The target is UPF0235 protein GGD90_000738, from bacteria.

Target sequence: MAEWLDAVAGGCLLTLHIQPGAKKSEVVGVHGDALKIRLAAPPVDGRANEALIAFLATRLGLPKSALTLKSGQSSRRKRIEVSGAPADAESRLLGG

Starting antibody Fv, numbered sequentially along each chain: VH: QVQLQESGPGLVKPSETLSLTCTVSGGSFSRASLTWIRQPPGKGLEWIGYILRSEYTNYNPSLKSRVTISVDTSKSQFSLKLSSVTAADTAVYYCATYEFRGLSPYSLIVVWGHGTTVTVSS VL: DIQMTQSPSSVSASVGDRVTITCRASQGIYIYLAWYQQKPGKAPKLLIYAASTLQSGVPSRFSGSGSGTDFTLTISSLQPEDFATYYCQQLFKTPYTFGQGTKVEIK

Every structure and binding outcome here is a computed prediction rather than a measurement.

## Design 1: heavy Y56D

Against the starting design, which is the current lead, heavy Y56D is predicted to lose on binding by a wide margin. The CDR-H2 tyrosine lies against target L13, K70 and R79. Aspartate keeps L13 and forms a salt bridge with R79, but gives up K70. The new charge pair apparently cannot replace the ring's broad packing surface.

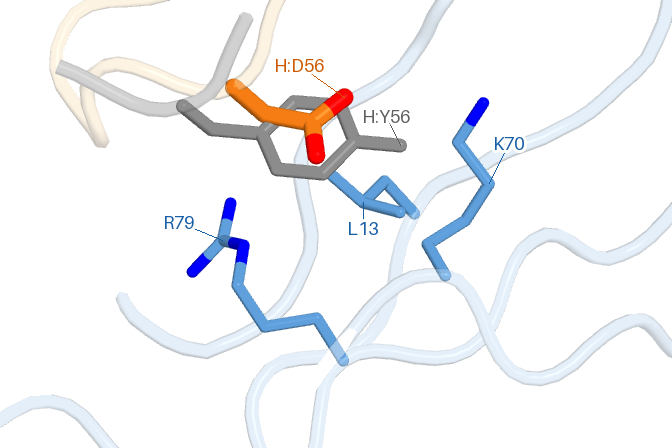
Heavy Y56D near target L13, K70 and R79, with the old side chain gray, the new one orange and target residues blue. These views use one predicted model apiece and draw its polar contacts as dashes; the text counts only contacts that most of the models share.

## Design 2: heavy L103Y

Predicted binding with heavy L103Y worsens sharply. The CDR-H3 leucine sits among target L5, A7, A87 and A89, while tyrosine adds M1 and C12 and loses A87. Its polar hydroxyl may be poorly accommodated in this nonpolar patch.

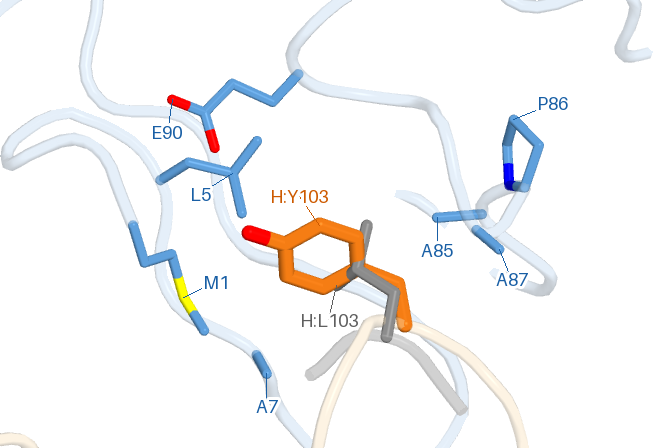
Heavy L103Y near target M1, L5, A7 and A87.

## Design 3: heavy G102V and L103W

With heavy G102V and L103W, the modelled interface is far worse than that of the current lead. Glycine grazes target M1 and A7, whereas valine makes no lasting contact. Tryptophan keeps target L5, A7 and A87, and trades A89 for G11 and C12. The indole's bulk or the loss of glycine's flexibility could be responsible, but the effects are not separated.

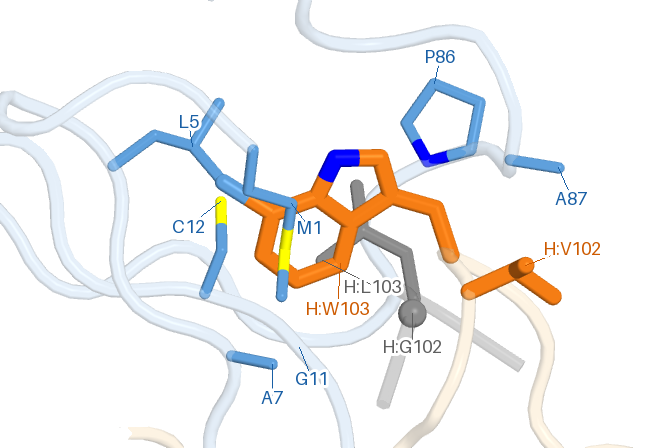
Heavy G102V and L103W near target L5, A7, G11, C12 and A87.

## Design 4: heavy Y56S and light Y96I

Against the current lead, heavy Y56S with light Y96I is expected to lose heavily on binding. The changes remove one ring from target L13, K70 and R79, and another, in CDR-L3, that rests on target A9 and hydrogen bonds to its backbone. The new complex cannot be placed reliably, so its contacts are unknown and neither change can be singled out.

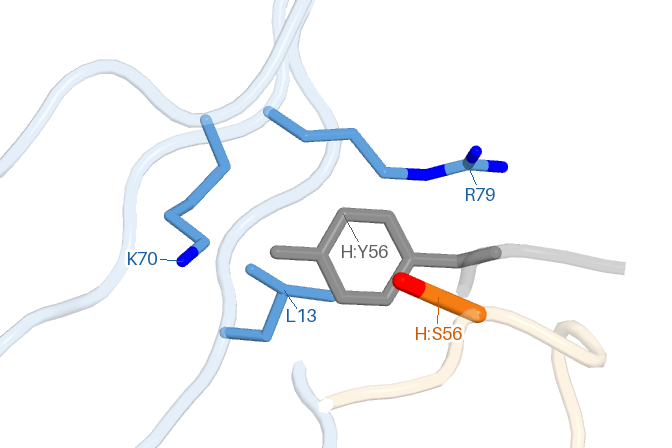
Heavy Y56S with target L13, K70 and R79.

## Design 5: heavy L103S

Computed binding with heavy L103S worsens. Of leucine's partners, target L5, A7, A87 and A89, serine only brushes A87. The binder shifts, gaining some contacts around target V8 to G10 and losing others. Serine is probably too small and polar to hold the nonpolar patch.

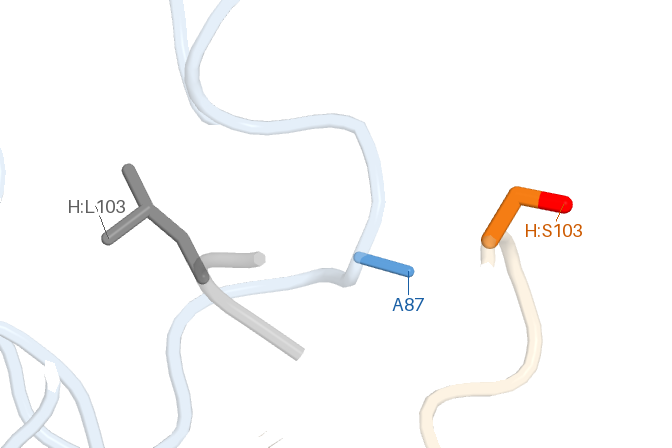
Heavy L103S near target A87, with the old binder overlaid on the new pose.

## Design 6: heavy R31Y and G102M

The predicted interface for heavy R31Y with G102M is worse than that of the current lead. The CDR-H1 arginine forms a salt bridge with target D6 and hydrogen bonds to the backbone of M1, A2 and L5; tyrosine finds no stable partner. Methionine, unlike glycine, packs against target A7, C12, A85 and A87, while heavy L103 loses target L5, A7 and A87. Lost polar bonds and competition with the leucine are both plausible causes.

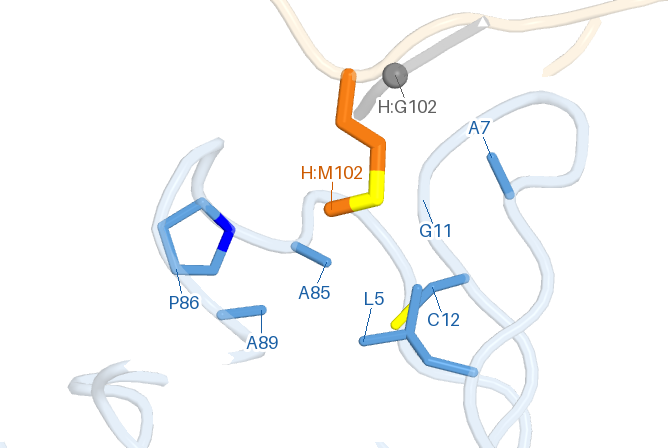
Heavy G102M near target L5, A7, C12 and A85.

## Design 7: heavy S104N and light Y30N

Against the current lead, heavy S104N with light Y30N is predicted to win on binding. Neither position, in CDR-H3 and CDR-L1 respectively, contacts the target consistently before or after. Elsewhere, light F92 gains a backbone hydrogen bond to target S83, and light T94 gains one to target E81 plus a hydrogen bond to K70. The benefit appears indirect and cannot be assigned to either change. Both are carried forward in the new lead.

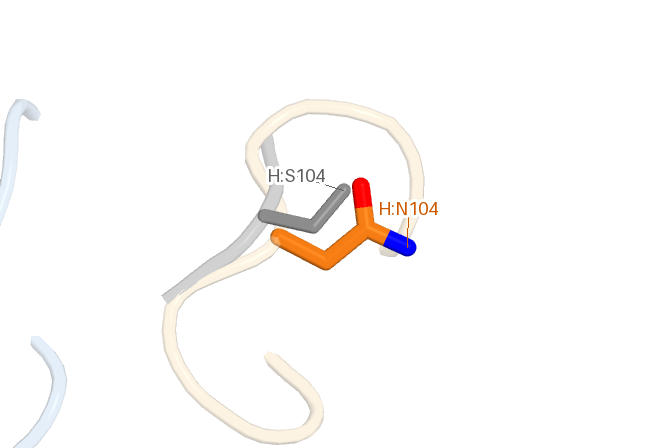
Heavy S104N, with no target residue close enough to be drawn.

## Design 8: light K93R

Predicted binding with light K93R holds about level. The CDR-L3 lysine skims target S65, T68, E81 and S83, and arginine hydrogen bonds to the S65 backbone. That bond brings no evident benefit, perhaps because it competes with water. The current lead keeps lysine.

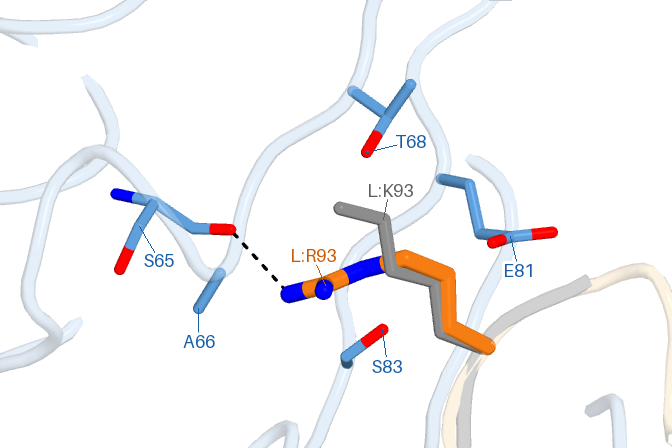
Light K93R near target S65, T68, E81 and S83.

## Design 9: light F92N

The modelled interface for light F92N is worse than that of the current lead. Phenylalanine rests on target S83 and makes a backbone hydrogen bond to it, while asparagine only grazes A9, G10 and S83. Light T94 also loses its bond to target K70. The ring may position CDR-L3 for these hydrogen bonds.

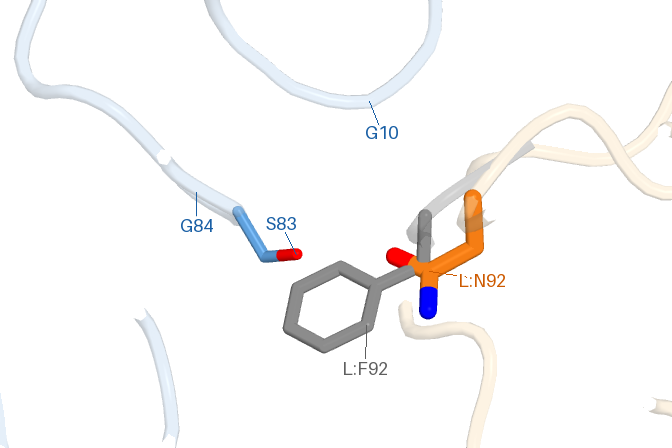
Light F92N near target G10, S83 and G84.

## Design 10: heavy L103K

Against the current lead, heavy L103K loses by a large margin on predicted binding. Leucine now packs against target L5, A7, C12 and A87, whereas lysine hardly reaches A87. Burying a charge among nonpolar residues is costly, which probably keeps lysine out of the patch.

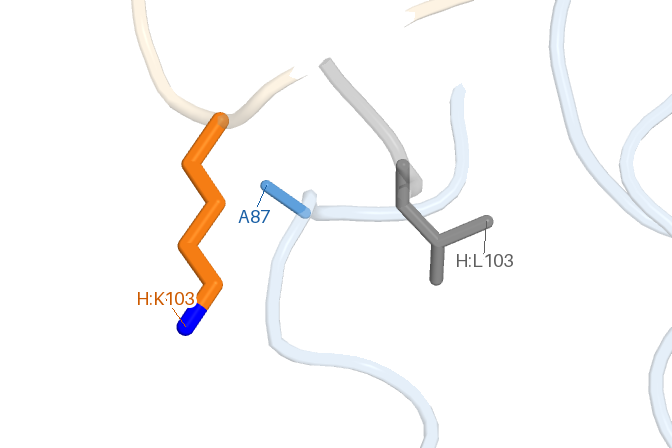
Heavy L103K near target A87, with the old binder overlaid on the new pose.

## Design 11: light Y32N

Binding with light Y32N is expected to worsen. The CDR-L1 tyrosine covers target G10 and G84, but asparagine retains only a faint contact with G10. The backbone hydrogen bonds from light F92 and T94 to target S83 and E81 also disappear. Glycines leave the backbone exposed, and a flat ring probably covers it better than a short amide does.

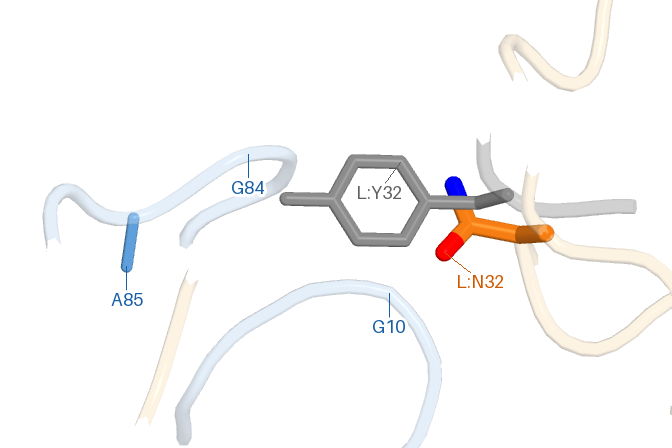
Light Y32N near target G10, G84 and A85.

## Design 12: heavy L103F and light T94S

The computed interface for heavy L103F with light T94S is about equal to that of the current lead. Phenylalanine keeps target L5, A7 and C12, loses A87, and adds M1, G11, A85, P86 and A89. Serine gives up threonine's hydrogen bonds to target K70 and E81. Wider packing may offset the lost bonds, although neither change is tested alone. Neither is kept.

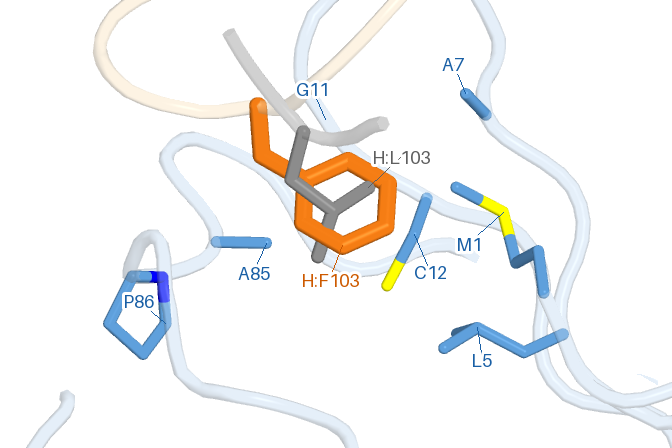
Heavy L103F near target M1, L5, A7, C12 and P86.

## Design 13: heavy F100W

Against the current lead, heavy F100W is predicted to lose on binding. Both rings pack against target V8 and A9 from CDR-H3. With tryptophan, however, light Y32 leaves target G84, and light F92 and T94 lose hydrogen bonds to target S83 and K70. The larger ring may nudge the light chain away from the target.

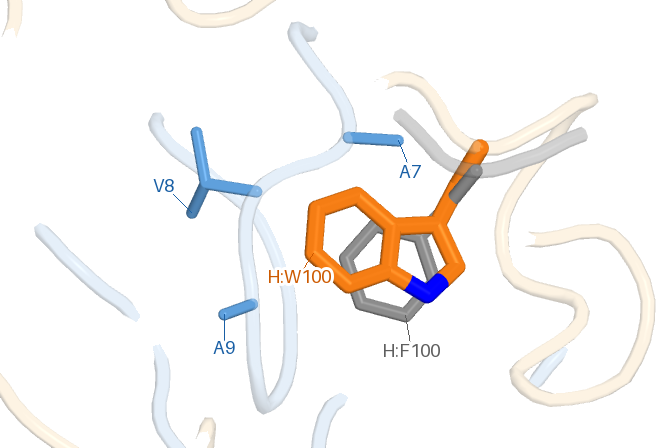
Heavy F100W near target A7, V8 and A9.

## Design 14: heavy S33F

Modelled binding with heavy S33F worsens greatly. The CDR-H1 serine only brushes target V8, and phenylalanine packs against it. Yet light Y32 loses target G84, and light F92 loses both its packing and its bond to target S83. Added bulk here seems to disturb how the light chain sits.

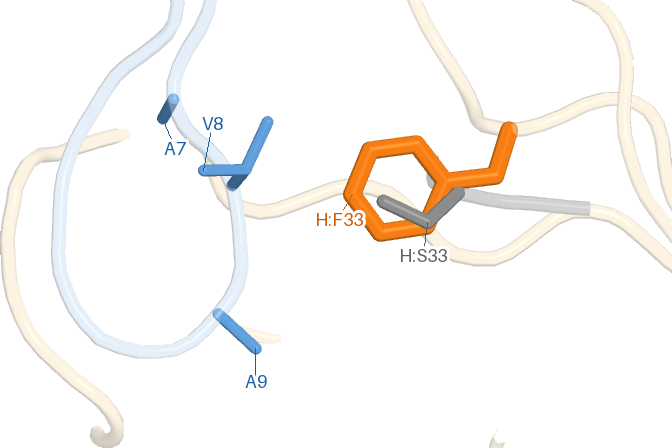
Heavy S33F near target A7, V8 and A9.

## Design 15: heavy N58D

The predicted interface for heavy N58D is better than that of the current lead. The CDR-H2 asparagine hydrogen bonds to target E81, while aspartate forms a salt bridge with target K70. Heavy S54 gains a bond to target D6, although light Y96 loses its bond to target A9. Pairing with the lysine without adding bulk plausibly explains the gain. The change is carried forward.

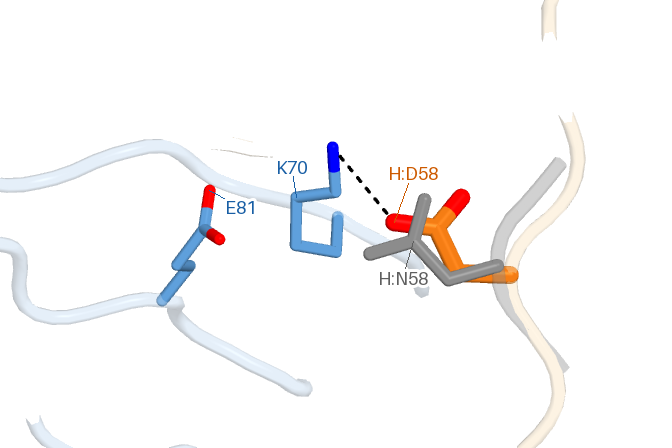
Heavy N58D near target K70 and E81.

## Design 16: heavy L52N and light L91Q

Against the current lead, heavy L52N with light L91Q falls far behind on predicted binding. Heavy L52 lies against target D6, V8 and L13, whereas asparagine only skims D6 and L13. Light Q91 still meets target A9 but lacks the leucine's backbone hydrogen bond with G10. Both changes put polar amides beside largely nonpolar surface, and either may account for the loss.

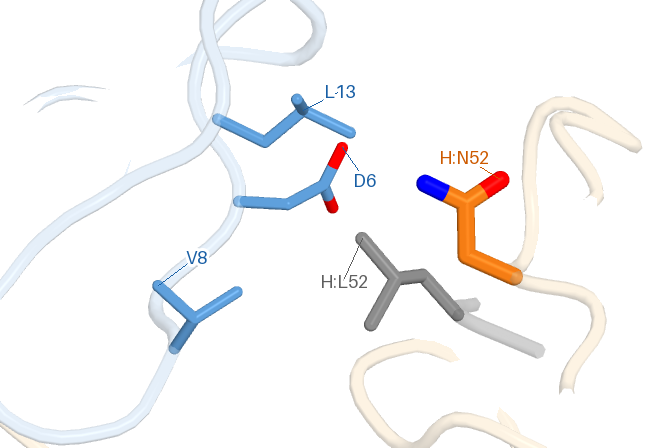
Heavy L52N near target D6, V8 and L13.

## Design 17: heavy F100V

Predicted binding with heavy F100V improves. Phenylalanine packs against target V8 and A9, while valine only lightly touches A7, V8 and A9. Heavy Y50 and L103 also lose packing on target V8 and C12, respectively, so the contacts do not explain the gain. Relief of crowding is possible and would fit the loss with tryptophan. The change is kept.

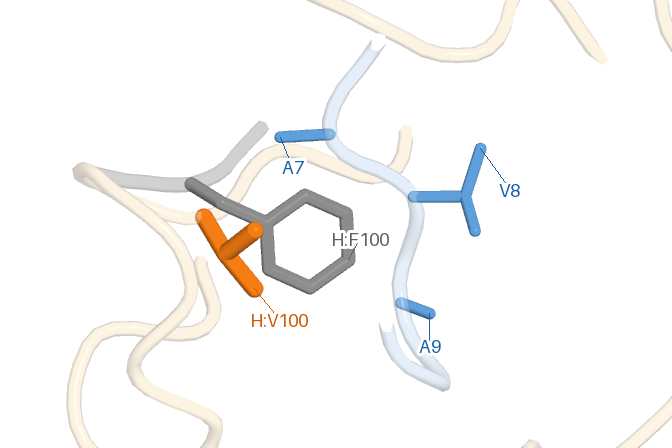
Heavy F100V near target A7, V8 and A9.

## The final design

Design 17 is the best overall, carrying heavy N58D, F100V and S104N and light Y30N. It is predicted to bind far better than the starting design, and its interface is modelled with confidence.

Final sequence: VH: QVQLQESGPGLVKPSETLSLTCTVSGGSFSRASLTWIRQPPGKGLEWIGYILRSEYTDYNPSLKSRVTISVDTSKSQFSLKLSSVTAADTAVYYCATYEVRGLNPYSLIVVWGHGTTVTVSS VL: DIQMTQSPSSVSASVGDRVTITCRASQGINIYLAWYQQKPGKAPKLLIYAASTLQSGVPSRFSGSGSGTDFTLTISSLQPEDFATYYCQQLFKTPYTFGQGTKVEIK

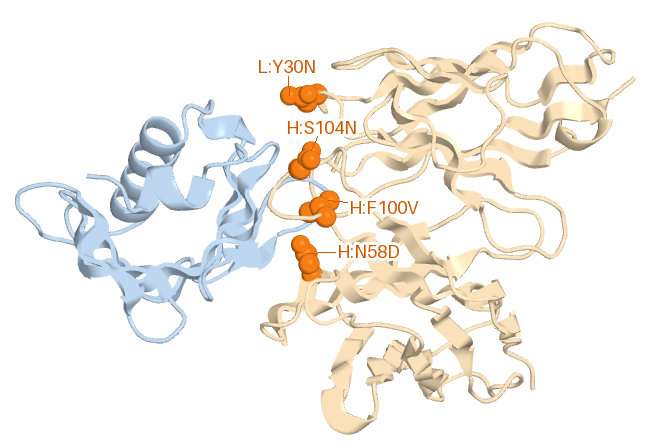
The whole final complex, with the target pale blue, the binder pale orange and side chains that differ from the start as orange spheres.

## What the target wants from a binder

The predictions favor a nonpolar side chain at heavy 103, against target L5, A7, P86 and A87. Leucine serves, and phenylalanine may be tolerated. In CDR-H2, they favor tyrosine at heavy 56 across target L13, K70 and R79, and aspartate at heavy 58 to pair with K70. Heavy L52, R53 and S54 gather around target D6, with the arginine supplying the salt bridge that heavy R31 makes at the start.

On the light chain, the predictions favor aromatic rings at 32 and 92, over target G10, G84 and S83. The final design also retains light L91 and Y96 against target A9, and light T94 bonded to target K70 and E81, though these positions are tested only in paired changes.

Near target V8, smaller side chains fare better: serine at heavy 33 and valine at heavy 100. The predictions argue against added bulk there, polar or charged groups at heavy 103, and short polar replacements for the rings at heavy 56 and light 32 and 92.